The target was Aec69, a bacterial protein.

Target sequence: MIHLFKTCMITAFILGLTWSAPLRAQDQRYISIRNTDTIWLPGNICAYQFRLDNGGNDEGFGPLTITLQLKDKYGQTLVTRKMETEAFGDSNATRTTDAFLETECVENVATTEIIKATEESNGHHVSLPLSVFDPQDYHPLLITVSGKNVN

Starting binder sequence: SLERLLRALKRFAKHLNEDELKVLKKVIENHSDEISELVKNPKNMSLSEIKKALREIISKFKKDLKDEEVAEKIMKFLFRALAFLKYEEQ

Here is the predicted structure of the unmutated complex.
Amino acid sequence: MIHLFKTCMITAFILGLTWSAPLRAQDQRYISIRNTDTIWLPGNICAYQFRLDNGGNDEGFGPLTITLQLKDKYGQTLVTRKMETEAFGDSNATRTTDAFLETECVENVATTEIIKATEESNGHHVSLPLSVFDPQDYHPLLITVSGKNVN
Amino acid sequence: SLERLLRALKRFAKHLNEDELKVLKKVIENHSDEISELVKNPKNMSLSEIKKALREIISKFKKDLKDEEVAEKIMKFLFRALAFLKYEEQ
């Protein structure tokens, strides 16, 4: 049989490195996010459609405000804008939501980076840890999260 | 109006094959009243509100669309046309 009960040695190394206040609320919820369309509209407006999915978790989200940076291929920030979402994820029927970042079109957009998020909870805007976001490597726009590695 | 929507759809219809275009036409014909309400004042709706209303329309005939990929394509191009109308002058 394999070494199933070597958990205490592995646990000792892991616990020695974690004081884990960050594990409390921030690890309970999940958002996968992907760019599903980019639409060039009259008046030189670009709308970037994103789909957010709570992954089938039991706990949903209130309305979010997500701050995104559009960047060129060298990582230079071209535009910083906020995208708002409605509440989602309280049931299988509301598991996903679509959200739109609308901005004047700029050339050379290659990626977008999530740099901040807040959630409306009981009428208050509360900081949402960026660790909840799991950007999907789906076309056409690559999404990154501040403080996470991009593969 | 619905005529403006059809004109806007011509901008995007080249991405649909003949069978998909038949489905699109059937959706518009079968739900013309609901779609006509969406095109009345799209400027008063957010893109999220337009998408949500369109998804409700599409769900009503989703059992008649045996191909989820076709339904997604139809949704995409109807939404793009409505978004175009929202930002179009006059």

Nothing here was measured: all structures and effects on binding are computed predictions.

## Step 1: L47F/K76Y/E88R

Checked in silico, L47F/K76Y/E88R looked like a large downgrade, and the variant could not be placed reliably on the target. Binder Leu47, on helix 3, had rested against Phe100 and Glu102 on a target strand, whereas Lys76 and Glu88, on helix 4, only grazed the target. Crowding by the new ring at 47 was a plausible cause, though the edits were not separated. The starting binder remained the working design.

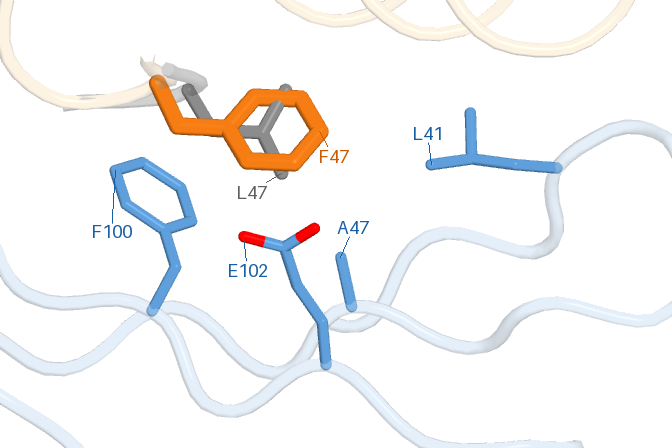
L47F, overlaid on the earlier pose, near target Leu41, Ala47, Phe100 and Glu102, with the old side chain gray, the new one orange and target residues blue. Here and below, any dashes link polar atoms that lie close in one sampled model; the text goes by what most predictions agree on, which may be fewer bonds.

## Step 2: K51Y/F84V

Benchmarked against the working design, K51Y/F84V ranked higher for predicted binding. Like the lysine before it, binder Tyr51 on helix 3 hydrogen-bonded to target Gln49 and lay against Asp98 and Phe100. It also pressed against Gln49 and hydrogen-bonded to target Arg51, so an uncharged ring with a hydroxyl may have suited this mixed surface better. On helix 4, the smaller Val84 preserved the contact with target Pro42. Both edits were carried forward.

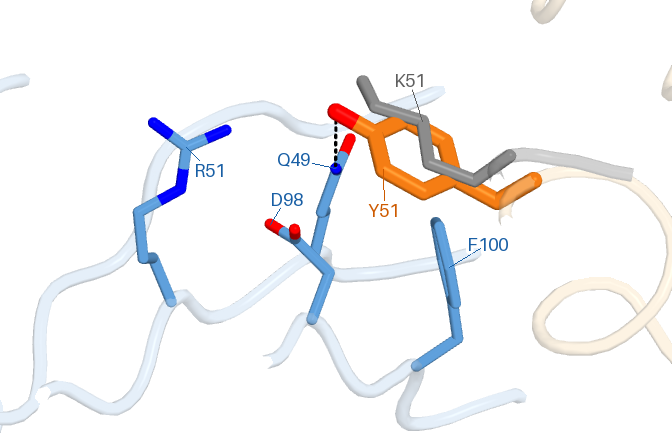
K51Y beside target Gln49, Arg51, Asp98 and Phe100.

## Step 3: L47V/R80Q/Y87F

The model suggested that L47V/R80Q/Y87F left affinity far lower than before, with no dependable bound arrangement. Valine shortened the binder side chain facing target Phe100. On helix 4, Gln80 lacked the charge for Arg80's salt bridge to target Asp37, and Phe87 lacked the hydroxyl that had bonded to target Glu102. Any of these could have contributed, and all were dropped.

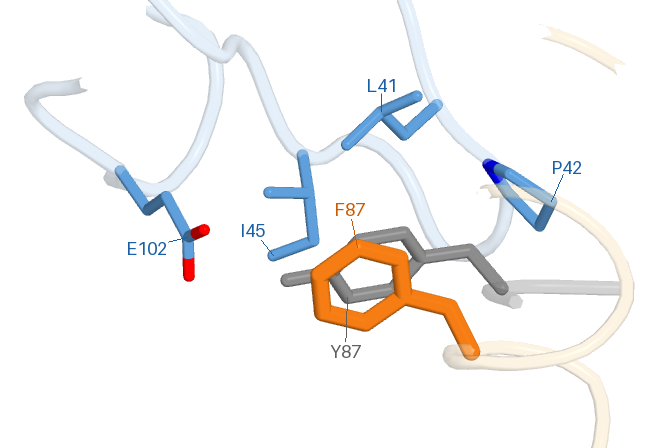
Y87F among target Leu41, Pro42, Ile45 and Glu102.

## Step 4: L21R/K52A/A83G

In silico, L21R/K52A/A83G looked like a wash and was not kept. Binder position 21, on helix 2, made no lasting target contact. Ala52 gave up a salt bridge to target Glu86, and Gly83 only brushed target Leu41.

Elsewhere, binder Tyr51 lost its bond to target Arg51, and Arg80 its bridge to Asp37. New bonds may have compensated: the binder's Leu47 backbone and Lys86 engaged target Glu102, while Ser48 reached the backbone of Phe100.

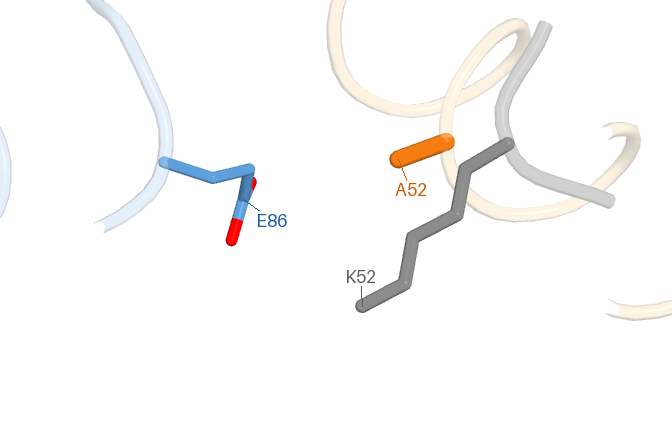
K52A opposite target Glu86.

## Step 5: Y51W/A83I

Against the working design, Y51W/A83I ranked about equally for predicted binding. Binder Trp51 covered the same target residues as tyrosine but hydrogen-bonded to Asp98 instead of Gln49 and Arg51, suggesting that another aromatic could fit. Ile83 touched target Ile39 where alanine had touched Leu41.

Binder Arg55 gained bonds to target Thr96, and Lys52 settled against Glu86. However, binder Val84 left Pro42, and Tyr87 lost its Ile45 contact and Glu102 bond. Neither edit was kept.

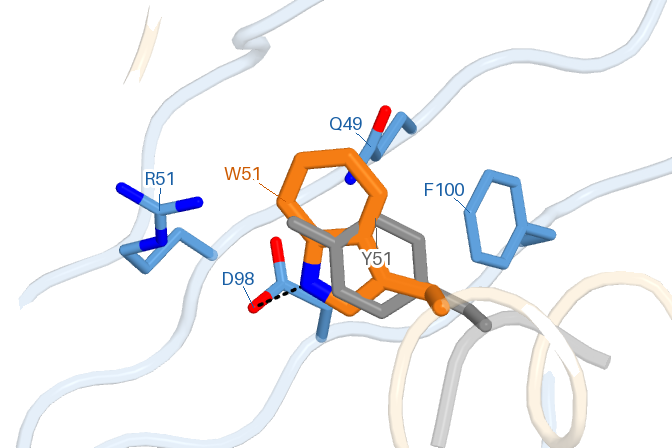
Y51W beside target Gln49, Arg51, Asp98 and Phe100.

## Step 6: R11H/L47A/V84L

The model suggested that R11H/L47A/V84L left affinity far lower, and it found no trustworthy complex. Binder Arg11, on helix 1, had no persistent target contact, and Leu84 enlarged a position that had already accommodated phenylalanine. That made Ala47 the likeliest culprit, since a methyl group could hardly replace leucine against target Phe100. The variant was discarded.

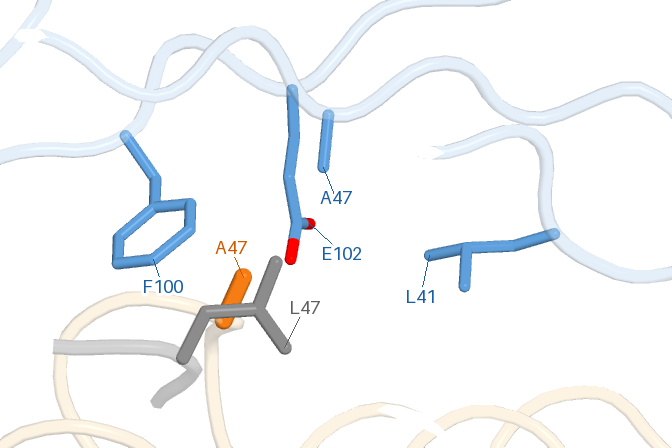
L47A near target Leu41, Ala47, Phe100 and Glu102.

## Step 7: Y51R/K52S

Checked computationally, Y51R/K52S looked like a downgrade. The binder's new arginine formed a salt bridge with target Asp98, but it lost tyrosine's hydrogen bonds and brought positive charge close to the target's own Arg51. Next door, Ser52 could not maintain the bridge to Glu86 in a target loop. Either change might have hurt, and the working design stayed as it was.

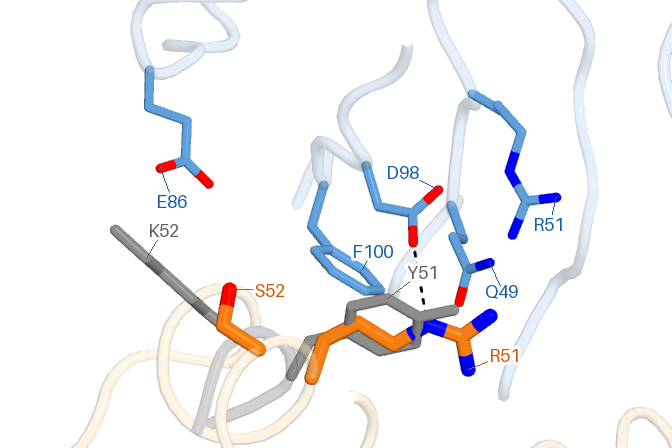
Y51R/K52S with target Gln49, Arg51, Glu86, Asp98 and Phe100.

## Step 8: L47M/R80W

Compared with the working design, L47M/R80W ranked far lower for predicted binding and was rejected. Binder Met47 retained leucine's contacts and also reached target Leu41. Trp80 stayed against target Ile39 but lost the bridge to Asp37. That bridge had also vanished in step 4 without a net penalty, so the contacts did not fully explain the drop. Tryptophan's bulk or methionine's flexibility may have mattered.

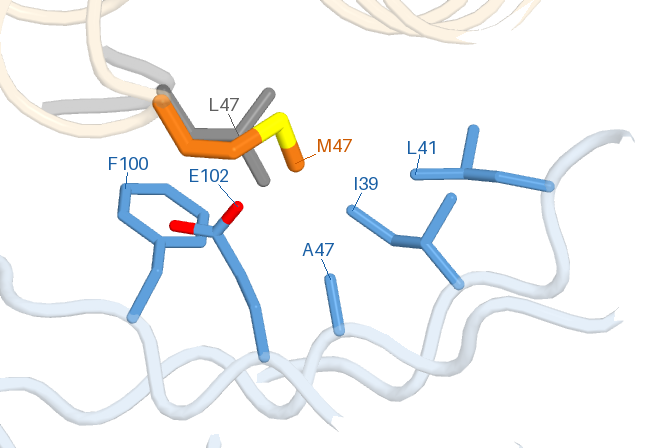
L47M among target Ile39, Leu41, Ala47, Phe100 and Glu102.

## Step 9: F79I

The model suggested that F79I left affinity higher than before. On binder helix 4, Phe79 had touched both target Ile39 and Phe100, whereas isoleucine touched only Phe100. Binder Val84 also lost its contact with Pro42.

Helix 3, however, gained hydrogen bonds from the Leu47 backbone to target Glu102 and from Ser48 to the target Phe100 backbone, and Lys52 nestled against Glu86. The smaller hydrophobic side chain may have let that helix seat better. F79I joined the working design.

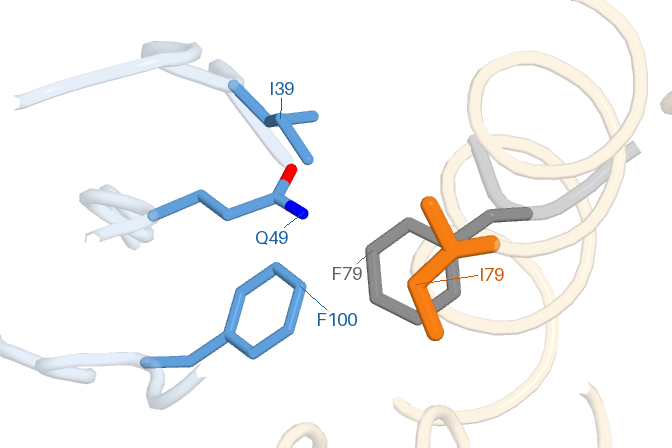
F79I near target Ile39, Gln49 and Phe100.

## Step 10: Y51R

Checked alone in silico, Y51R looked like a downgrade and was dropped. The binder's arginine still lay against target Asp98 and Phe100 and made a salt bridge to Asp98, but tyrosine's hydrogen bond to target Arg51 gave way to a close approach of like charges. Repulsion probably outweighed the bridge, which would also fit step 7 and the gain when lysine was replaced in step 2.

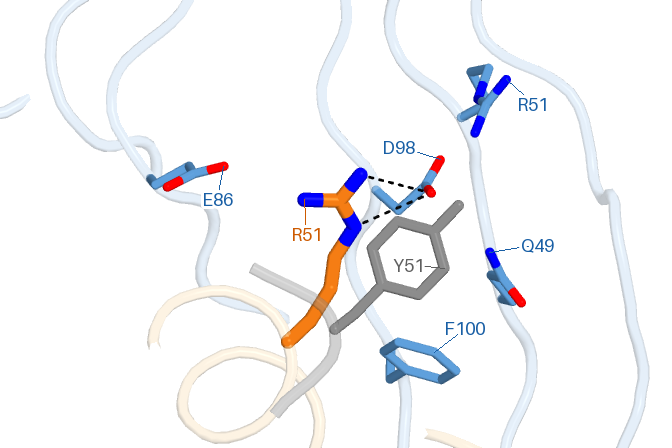
Y51R with target Gln49, Arg51, Glu86, Asp98 and Phe100.

## Step 11: K76L

Benchmarked against the working design, K76L ranked lower for predicted binding and was not adopted. Binder Lys76 had only skimmed target Asp37, while leucine skimmed Gln49, Arg51 and Asp98, polar neighbors with little to offer a hydrophobic side chain. Binder Lys52 also lost its bridge to target Glu86. These small changes left the cause uncertain.

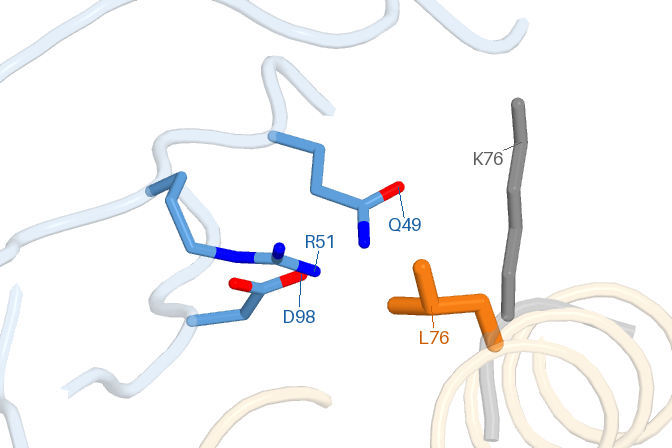
K76L near target Gln49, Arg51 and Asp98, with the old binder overlaid on the new pose.

## Step 12: L47E/K52E/E72T

The model suggested that L47E/K52E/E72T left affinity far lower, with no credible docking. In the earlier arrangement, binder Glu47 would have faced target Glu102, and binder Glu52 target Glu86, both pairings of like charges. Thr72, on helix 4, also removed the glutamate that had bridged to target Arg51. Each edit was a plausible liability, and none was kept.

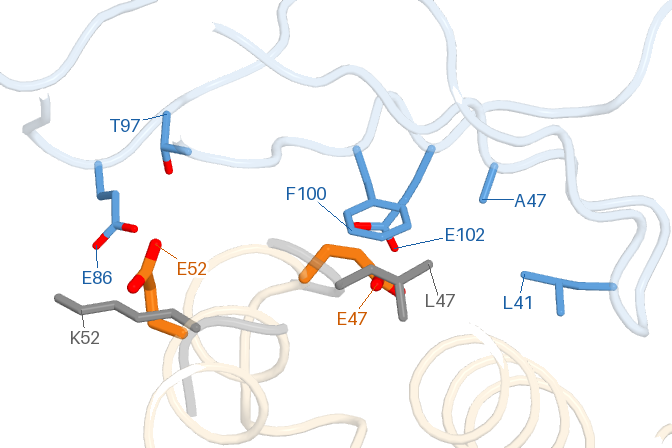
L47E/K52E, overlaid on the earlier pose, with target Leu41, Ala47, Glu86, Thr97, Phe100 and Glu102.

## Step 13: S32G/E49Q/A83G

In silico, S32G/E49Q/A83G looked like an upgrade. Binder position 32, on helix 2, stayed clear of the target. Gln49, on binder helix 3, grazed target Glu86, where removing a negative charge may have eased repulsion. Gly83 largely withdrew from target Leu41, while neighboring Val84 regained Pro42. A83G had also been part of the neutral step 4, so it could not be credited alone. All three edits entered the working design.

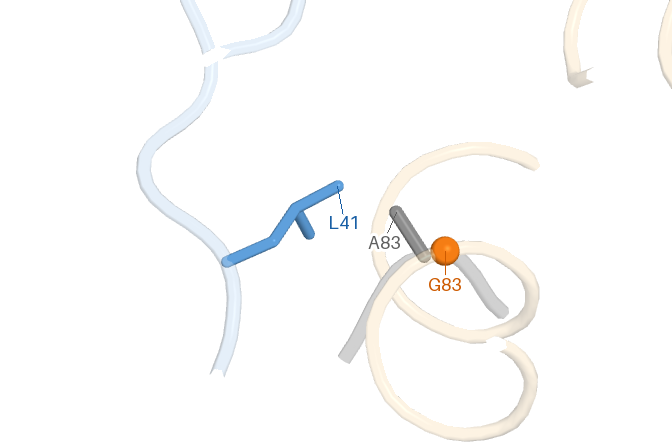
A83G beside target Leu41.

## Step 14: L47R/Y87S

Against the working design, L47R/Y87S ranked far lower for predicted binding, and its placement was unresolved. Binder Arg47 put a long, charged side chain where leucine had met target Phe100. Ser87 removed the ring that had covered target Leu41, Pro42 and Ile45, and was probably too short to reach Glu102. With these neighboring hydrophobic contacts both disturbed, the blame could not be divided. The edits were discarded.

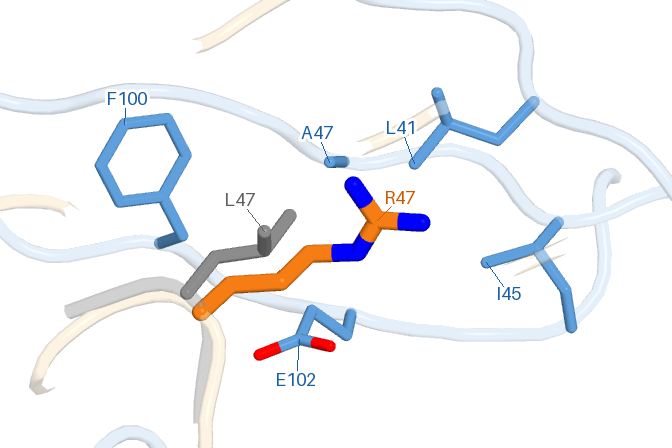
L47R, overlaid on the earlier pose, among target Leu41, Ile45, Ala47, Phe100 and Glu102.

## Step 15: K76D

The model suggested that K76D left affinity about where it was, and the edit was not kept. Binder Asp76 traded a glancing contact with target Asp37 for one with Gln49. Tolerance of either charge, alongside leucine's poorer showing, suggested an exposed position that preferred a polar side chain.

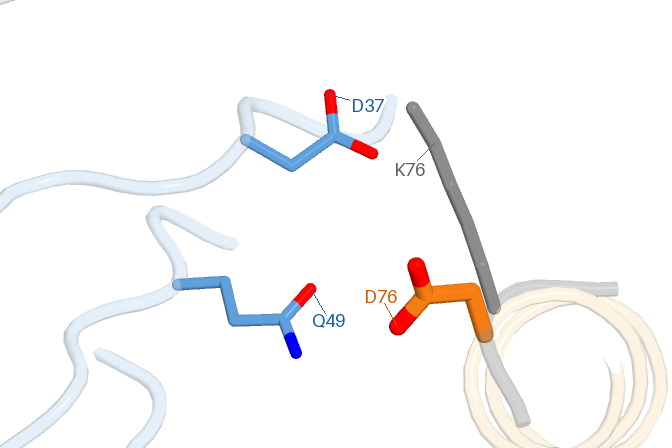
K76D near target Asp37 and Gln49.

## The resulting design

The best design came from step 13 and carried S32G/E49Q/K51Y/F79I/A83G/F84V. It ranked far above the start for predicted binding, with a confidently modelled interface.

Final binder sequence: SLERLLRALKRFAKHLNEDELKVLKKVIENHGDEISELVKNPKNMSLSQIYKALREIISKFKKDLKDEEVAEKIMKFLIRALGVLKYEEQ

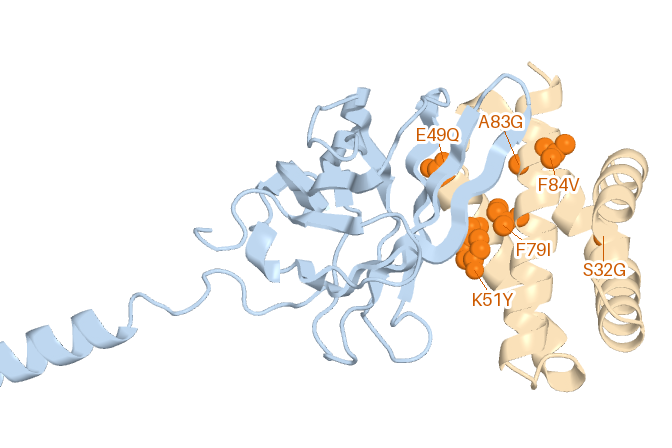
The final complex, with the target pale blue, the binder pale orange and side chains that differ from the start as orange spheres.

## What the predictions favor

The predictions favored binder helices 3 and 4 lying against the target's strands, with Leu47, Tyr51 and Ile79 gathered around target Phe100. Leucine looked the safest choice at 47: every variant replacing it fared far worse, although each carried other edits. Position 51 favored an uncharged aromatic able to hydrogen-bond, and 79 favored isoleucine over phenylalanine.

Binder Tyr87 covered target Leu41, Pro42 and Ile45 and bonded to Glu102, though its importance was never tested alone. Nearby, small residues sufficed at 83 and 84. Polar contacts completed the interface: binder Ser48 bonded to the target backbone, while binder Glu72, Arg80 and Lys86 paired with target Arg51, Asp37 and Glu102, respectively.

The predictions argued against arginine at binder position 51, close to the target's own arginine, and against leucine at 76. More tentatively, they discouraged acidic side chains facing target Glu86 or Glu102, and the loss of the ring at binder position 87.